# Fitting a nanobody to the charged face of a DUF6894 domain

How does a binder cover a greasy patch ringed by charges of both signs? On this DUF6894 domain-containing protein, a helical surface places methionine, valine and isoleucine among acids and arginines, with a strand alongside. Covering the patch strips water from nearby charges, which then need new partners.

The target sequence is: MPRYHFDLVDSKTVADEGGAELPDDIMALDVAEEIARRLLAERPELRNRHFSILVTNEEGEEIGKVPLDVLH

The starting nanobody (VHH) is: EVQLVESGGGVVQPGGSLRLSCAASGFAIEDHSMSWVRQAPGKGPEWVSAIMFFRGNTYYADSVKGRFTISRDNSKNTLYLQMNSLRPEDTALYYCAKDPYDSGRDYEFISSQGTLVTVSS

A model of the two together, with the target as the first chain:
Amino acid sequence: MPRYHFDLVDSKTVADEGGAELPDDIMALDVAEEIARRLLAERPELRNRHFSILVTNEEGEEIGKVPLDVLH
Amino acid sequence: EVQLVESGGGVVQPGGSLRLSCAASGFAIEDHSMSWVRQAPGKGPEWVSAIMFFRGNTYYADSVKGRFTISRDNSKNTLYLQMNSLRPEDTALYYCAKDPYDSGRDYEFISSQGTLVTVSS
């Protein structure tokens, strides 16, 4: 089962948000959205700071980014 | 204070069905993604299924697609796994986990025992 890694990123910062073995890229992006929503709930100061959850695979390829600021 | 307690396992013939339950306490199950993991004798843990909290999307390992269904009952704070068309290779200890993106760190929420499913003729 593929492994994915999640980082909280902005223009300067990278903070490790963990990883998971997930069946495909589609679920990995769904997990990233949930990490983003949980981070905003726990740390509302991240709102409007241009953070995203960066999703990478084990080869280091970027699967996608989920911006925290698109969450209403 | 966070606890997960699995039940519903047993011995069943190939082609049979079982429904597993995972009762949660210390958190509201509807606020977290939940997953089922199994461990066959002599093998490492295998992810089986997940249900995501925000969109409610469900995901399944290829080996169980079309046979297993994950669901939850928020009024009972309980996660379910409906297992149909069971095969001998489904024999394993089944346990639930909170937040599938923490699978390497947070398998600590897997109950101390799990629930054993044995599929044999």

Residues are numbered sequentially along each chain, without an antibody numbering scheme. All structures and outcomes here are computational predictions, and none is measured. Each trial alters the parent, meaning the best design so far.

## The binder's loops along the helical face

Does the binder substitution P100V at least equal the parent in predicted binding? Yes, it roughly matches it, though the parent stays in place. Binder P100 only grazes target A20, whereas valine rests against target M27. That hydrophobic contact brings no clear benefit, perhaps because it comes at the cost of proline's rigidity.

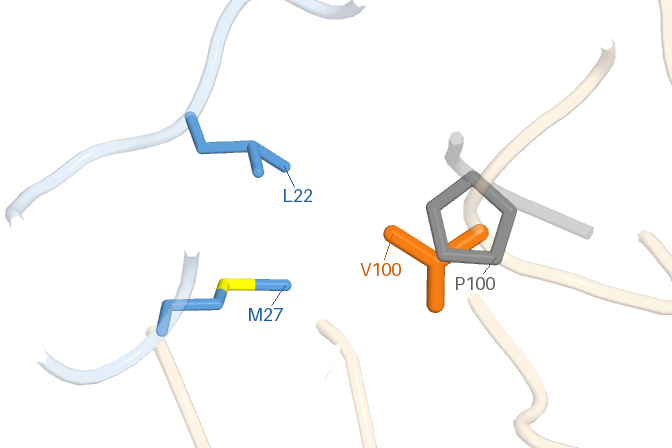
P100V near target L22 and M27, with the old side chain in gray, the new one in orange and target residues in blue. Here and below, any dashes link polar atoms that lie close in one sampled model; the description keeps to bonds found in a majority of the models.

Would F53W be a gain or a loss for binding? A large predicted loss. Binder F53, in the second binding loop, lies against target E34 and hydrogen-bonds to it through the backbone. The tryptophan variant has no reliable placement on the target, so its contacts are unknown, but the larger ring may crowd that backbone bond.

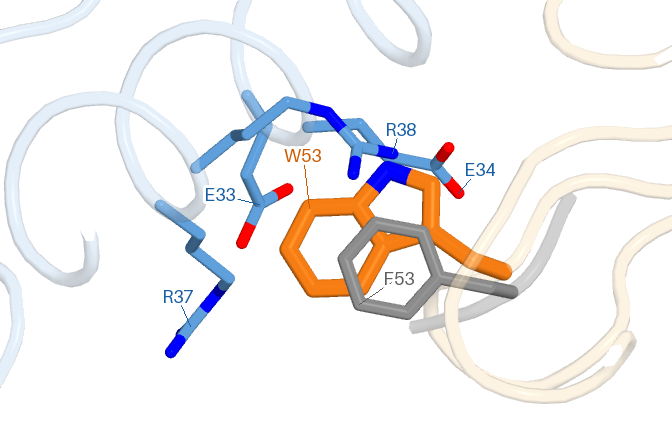
F53W laid onto the parent's pose, beside target E33, E34, R37 and R38.

Does D99Q enhance binding? No, it is predicted to reduce it. Binder D99, in the third loop, forms a salt bridge with target R38. Glutamine can hydrogen-bond but carries no charge, so weaker attraction to the arginine is a plausible cause, although the variant's bound arrangement is uncertain.

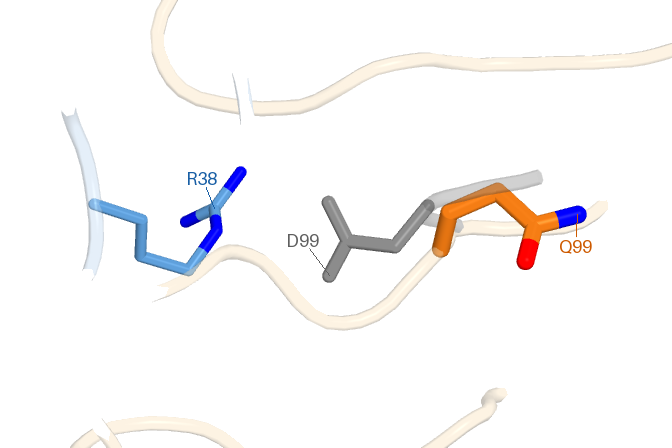
D99Q laid onto the parent's pose, beside target R38.

Does Y101D clear the bar set by the parent? No, its predicted binding falls far short. Binder Y101 covers target V31 and I35 and hydrogen-bonds to target R38. No dependable complex emerges for aspartate, which probably leaves the hydrophobic patch uncovered and places a charge next to it.

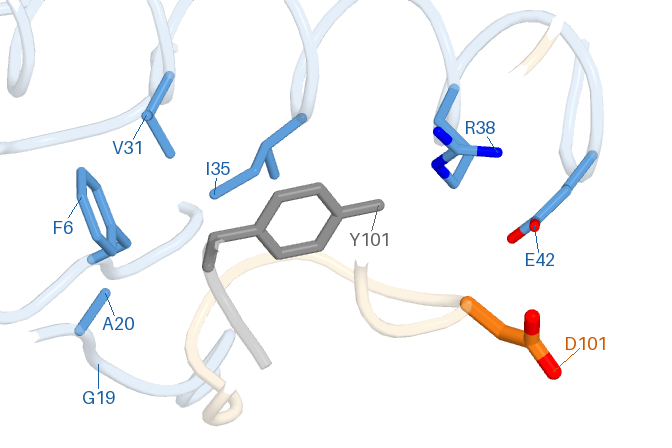
Y101D laid onto the parent's pose, with target V31, I35 and R38 among its neighbors.

## Around the target's acidic ridge

Is S33H+R55H a gain or a loss? A large loss, by the prediction. In the parent, binder S33 hydrogen-bonds to target E34, and binder R55 forms a salt bridge with target E33. Histidine is bulkier than serine and, unlike arginine, mostly neutral, so either contact could suffer. The variant cannot be placed reliably, and neither substitution can be blamed alone.

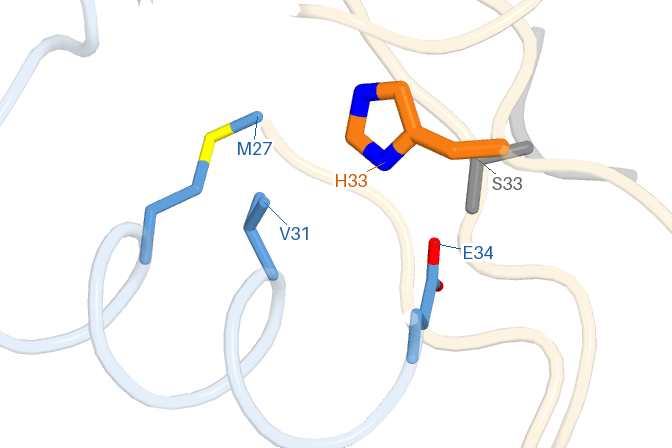
S33H beside target M27, V31 and E34.

Does M52D+D99E strengthen binding? No, computed binding is much weaker. Binder M52 nestles against target D30, V31 and E34, while binder D99 pairs with target R38. Aspartate at 52 would face acids, and glutamate at 99 keeps its charge but reaches farther. Repulsion at 52 seems likely, though an uncertain complex with paired substitutions cannot establish it.

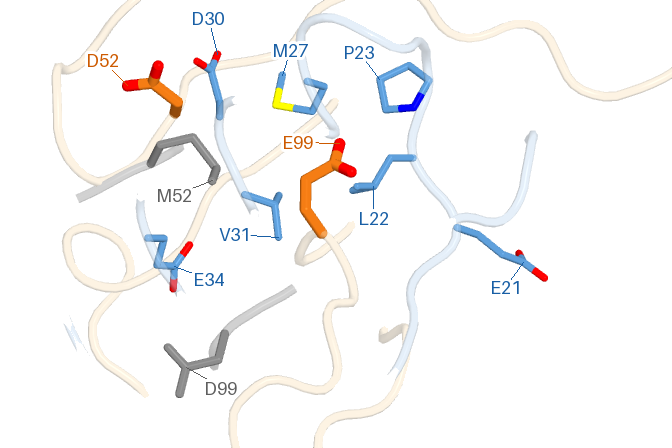
M52D+D99E with target residues including M27, D30, V31 and E34.

Is M52K at least as good as the parent? No, it is predicted to fall far below it. Lysine might seem suited to target D30 and E34, yet the variant finds no trustworthy fit. Since both charges tried here appear in much poorer designs, the position probably needs methionine's neutral, flexible surface against target V31.

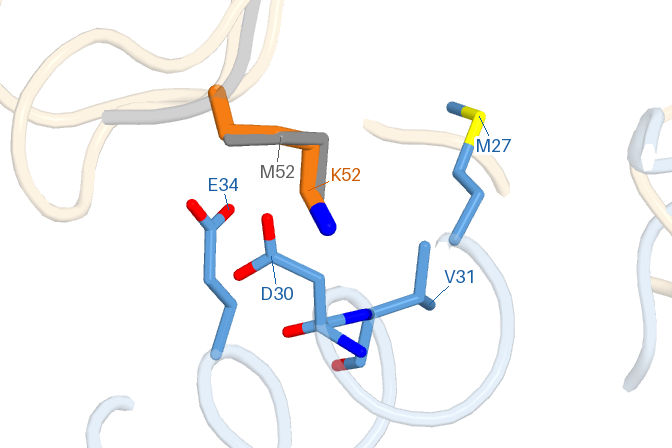
M52K laid onto the parent's pose, beside target M27, D30, V31 and E34.

Would N57Y help or hurt binding? It is expected to hurt badly. The small amide of binder N57 hydrogen-bonds to target D30, as does nearby binder Y59. Where the new tyrosine sits is unresolved, but its long ring may be unable to reproduce that close polar contact.

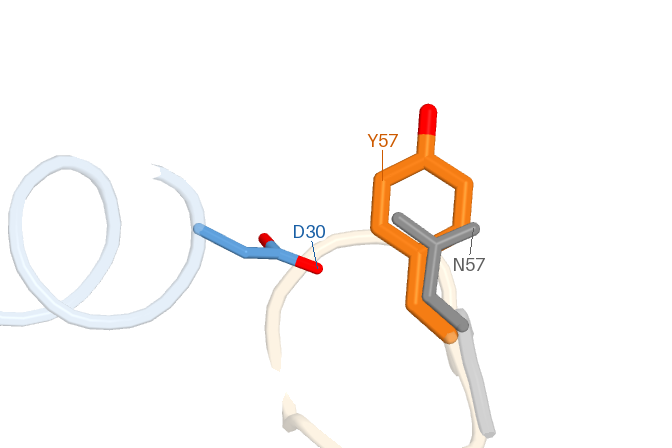
N57Y laid onto the parent's pose, beside target D30.

Does I29F+F53G enhance binding? Yes, predicted binding improves, and this variant becomes the parent. Binder position 29 makes no consistent target contact with either side chain. Binder G53 gives up the ring's packing on target E34 but keeps the backbone hydrogen bond, and elsewhere binder D102 gains a salt bridge with target R3. Together with F53W, this suggests that the backbone matters more than bulk at 53, although the credit cannot be split between the substitutions.

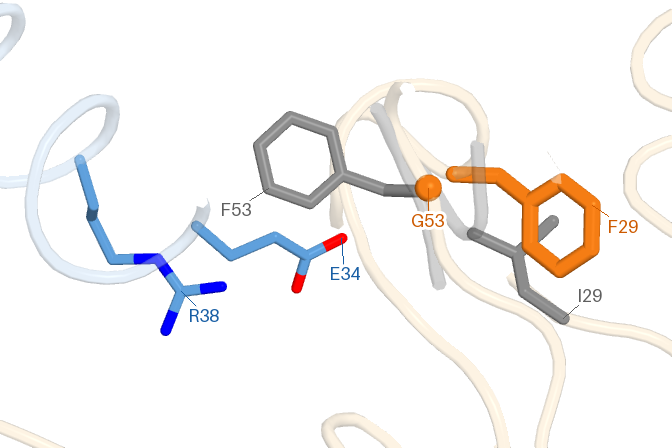
I29F+F53G with target E34 and R38.

Does R55Y measure up to this parent? No, its modelled binding falls far short. Binder R55 lies along target E33 and forms a salt bridge with it, despite the like charge of target R37 close by. The tyrosine variant has no convincing bound position. As with the earlier variant carrying R55H, losing the positive charge opposite target E33 is a reasonable explanation.

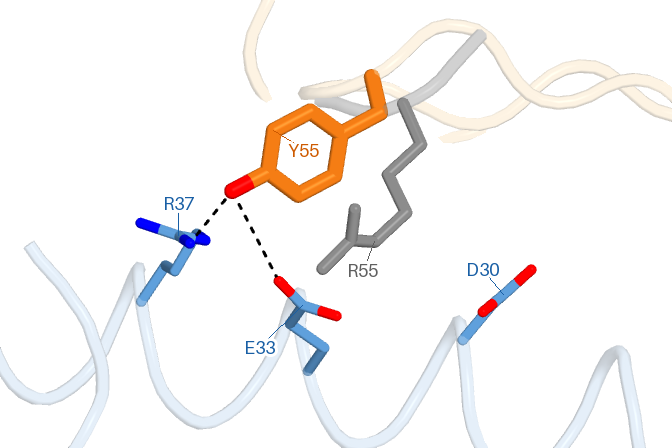
R55Y beside target D30, E33 and R37.

## The target's strand and arginines

Would D102N be a gain or a loss? A predicted gain, and it is carried forward. Binder D102 has a salt bridge with target R3 and a backbone-to-backbone hydrogen bond with target G19, whereas asparagine only brushes target R3 and E21. These contacts do not explain the gain. Possibly a neutral amide is easier to accommodate near the acidic target E21.

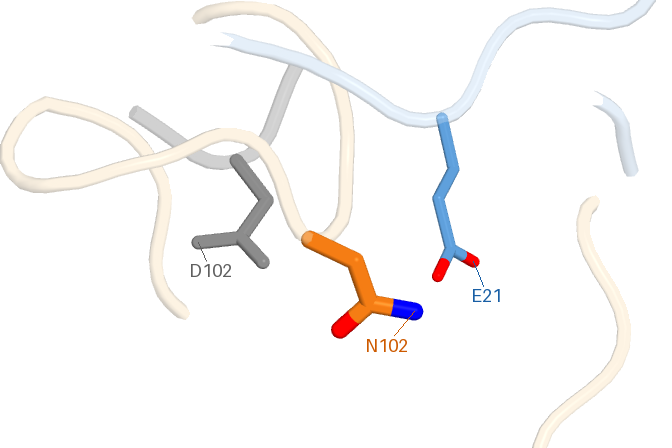
D102N beside target E21, with the earlier binder laid onto the new pose.

Does F54H improve binding? Yes, computed binding is better, and the substitution joins the parent. Both rings lie against target R37, though histidine loses the backbone hydrogen bond to target E34. Elsewhere, binder Y101 now touches and hydrogen-bonds to target E34, binder S103 meets target I35, and binder D99 loses its salt bridge with target R38. The benefit may come from this resettling of the third loop as much as from the smaller, more polar ring.

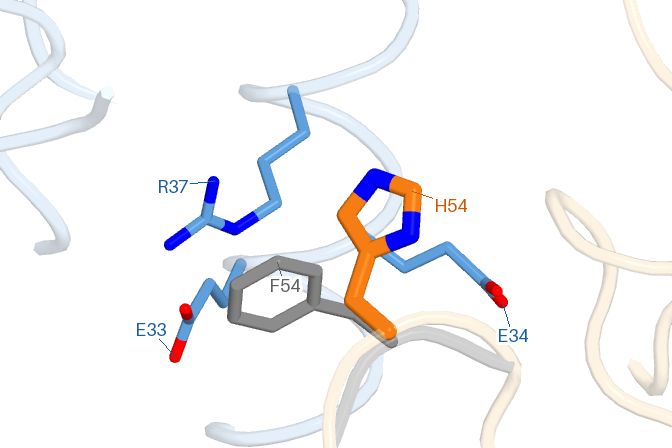
F54H beside target E33, E34 and R37.

With H54 in the binder, does the reversal N102D hold level with the parent? No, its predicted binding is far worse. In this background, both residues make the backbone hydrogen bond to target G19, and aspartate does not recover the salt bridge with target R3. Binder Y101 also loses its hold on target E34, and binder A50 its contact with target M27. Both directions of the swap favor asparagine, suggesting that a negative charge here unsettles the wider fit.

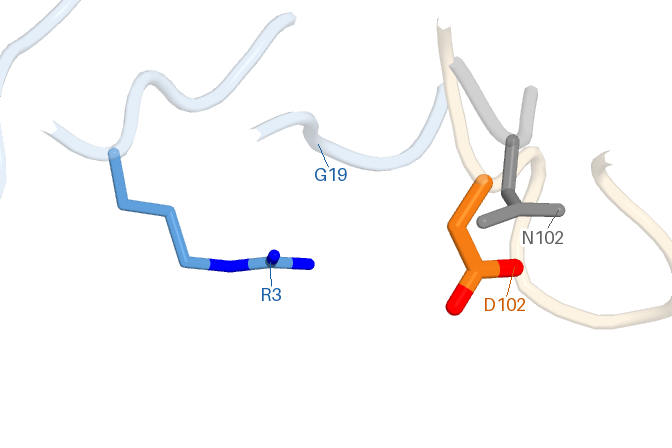
N102D beside target R3 and G19.

Is D106S a gain or a loss for binding? A predicted loss. Binder D106 rests against target R38 and forms a salt bridge with it, while serine makes no lasting contact. Binder S103 also leaves target I35. Binder D99 resumes its pairing with target R38, but that apparently does not compensate.

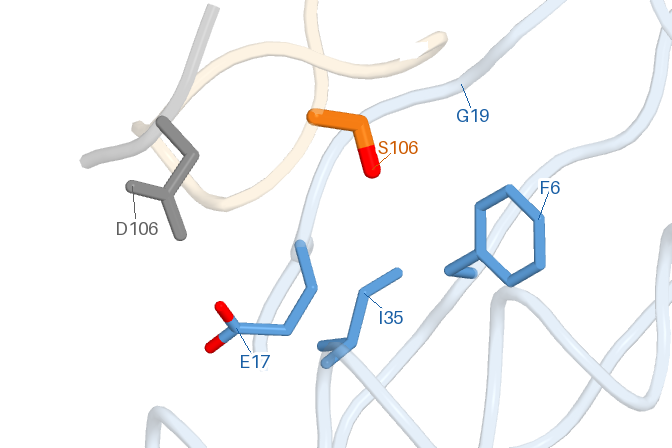
D106S with target F6, E17, G19 and I35, with the earlier binder laid onto the new pose.

Does S33R+Y101T enhance binding? No, it sharply reduces predicted binding. Binder S33 hydrogen-bonds to target E34 through both backbone and side chain, whereas arginine lies against target V31 and forms no salt bridge. Threonine at 101 gives up tyrosine's contacts with target V31, E34 and I35 and merely skims target G19 and A20. The salt bridges from binder R105 to target E17 and from binder D106 to target R38 disappear, as does the contact of binder S103 with target I35. Either substitution could drive this loosening.

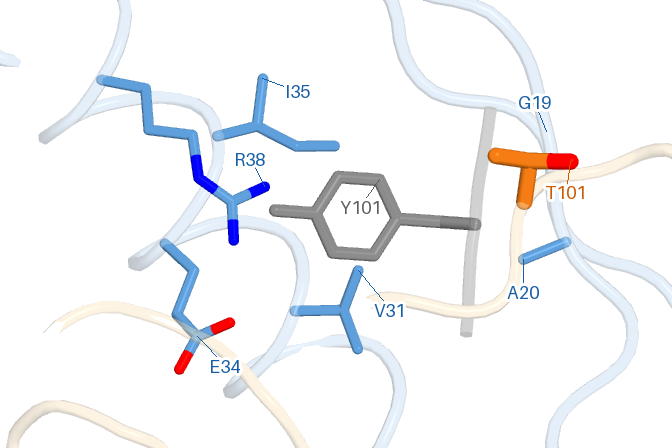
Y101T with target residues including G19, A20, V31, E34 and I35.

Does S103F clear the parent's bar? No, the prediction puts it far below. Binder S103 sits against target I35, and phenylalanine reaches both that residue and target R38. However, binder R105 loses its salt bridge with target E17, and binder D106 yields target R38 to binder D99. The ring probably takes up room the loop needs to align its charges, at a cost the added packing does not repay.

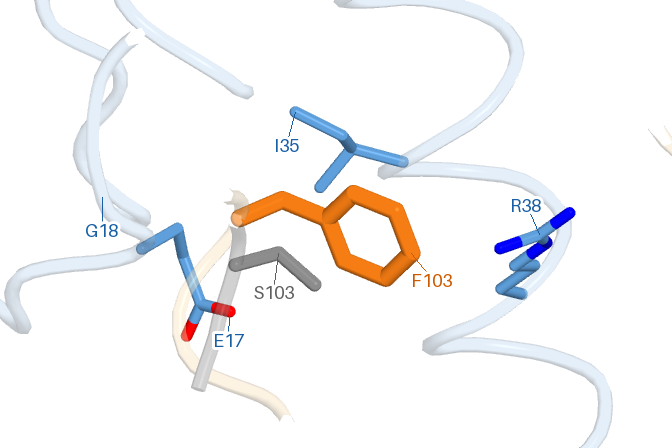
S103F beside target E17, G18, I35 and R38.

## The whole interface

Which design comes out best? The one carrying I29F+F53G+F54H+D102N, whose predicted binding is far better than that of the starting design. Its interface is modelled with moderate confidence.

Its sequence is: EVQLVESGGGVVQPGGSLRLSCAASGFAFEDHSMSWVRQAPGKGPEWVSAIMGHRGNTYYADSVKGRFTISRDNSKNTLYLQMNSLRPEDTALYYCAKDPYNSGRDYEFISSQGTLVTVSS

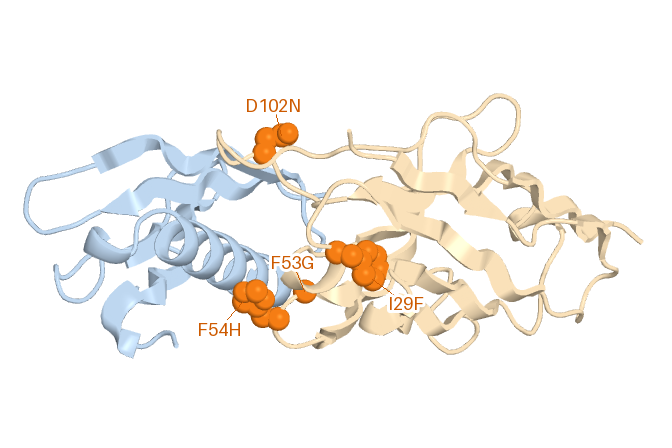
The final complex, with the target in pale blue, the binder in pale orange and side chains that differ from the start as orange spheres.

What does this target want from a binder? The predictions favor uncharged cover for its hydrophobic center, with binder M52 on target V31, binder Y101 across target V31 and I35, and binder Y59 on target I26 and M27. Around that center they favor compact hydrogen-bond donors, with binder S33 facing target E34 and binder N57 facing target D30. Matched charges complete the rim: binder R55 pairs with target E33, binder R105 with target E17 and E42, and binder D106 with target R38.

In the binder's loops, the predictions prefer histidine at 54, neutral asparagine at 102 and small serine at 103, along with glycine at 53, which is tested only together with F29. They disfavor charge at 52, short replacements for Y101, loss of the charges at 55 and 106, and added bulk at 53, 57 or 103, and possibly at 33. An extra contact is a poor trade if it displaces the hydrogen bonds and salt bridges around it.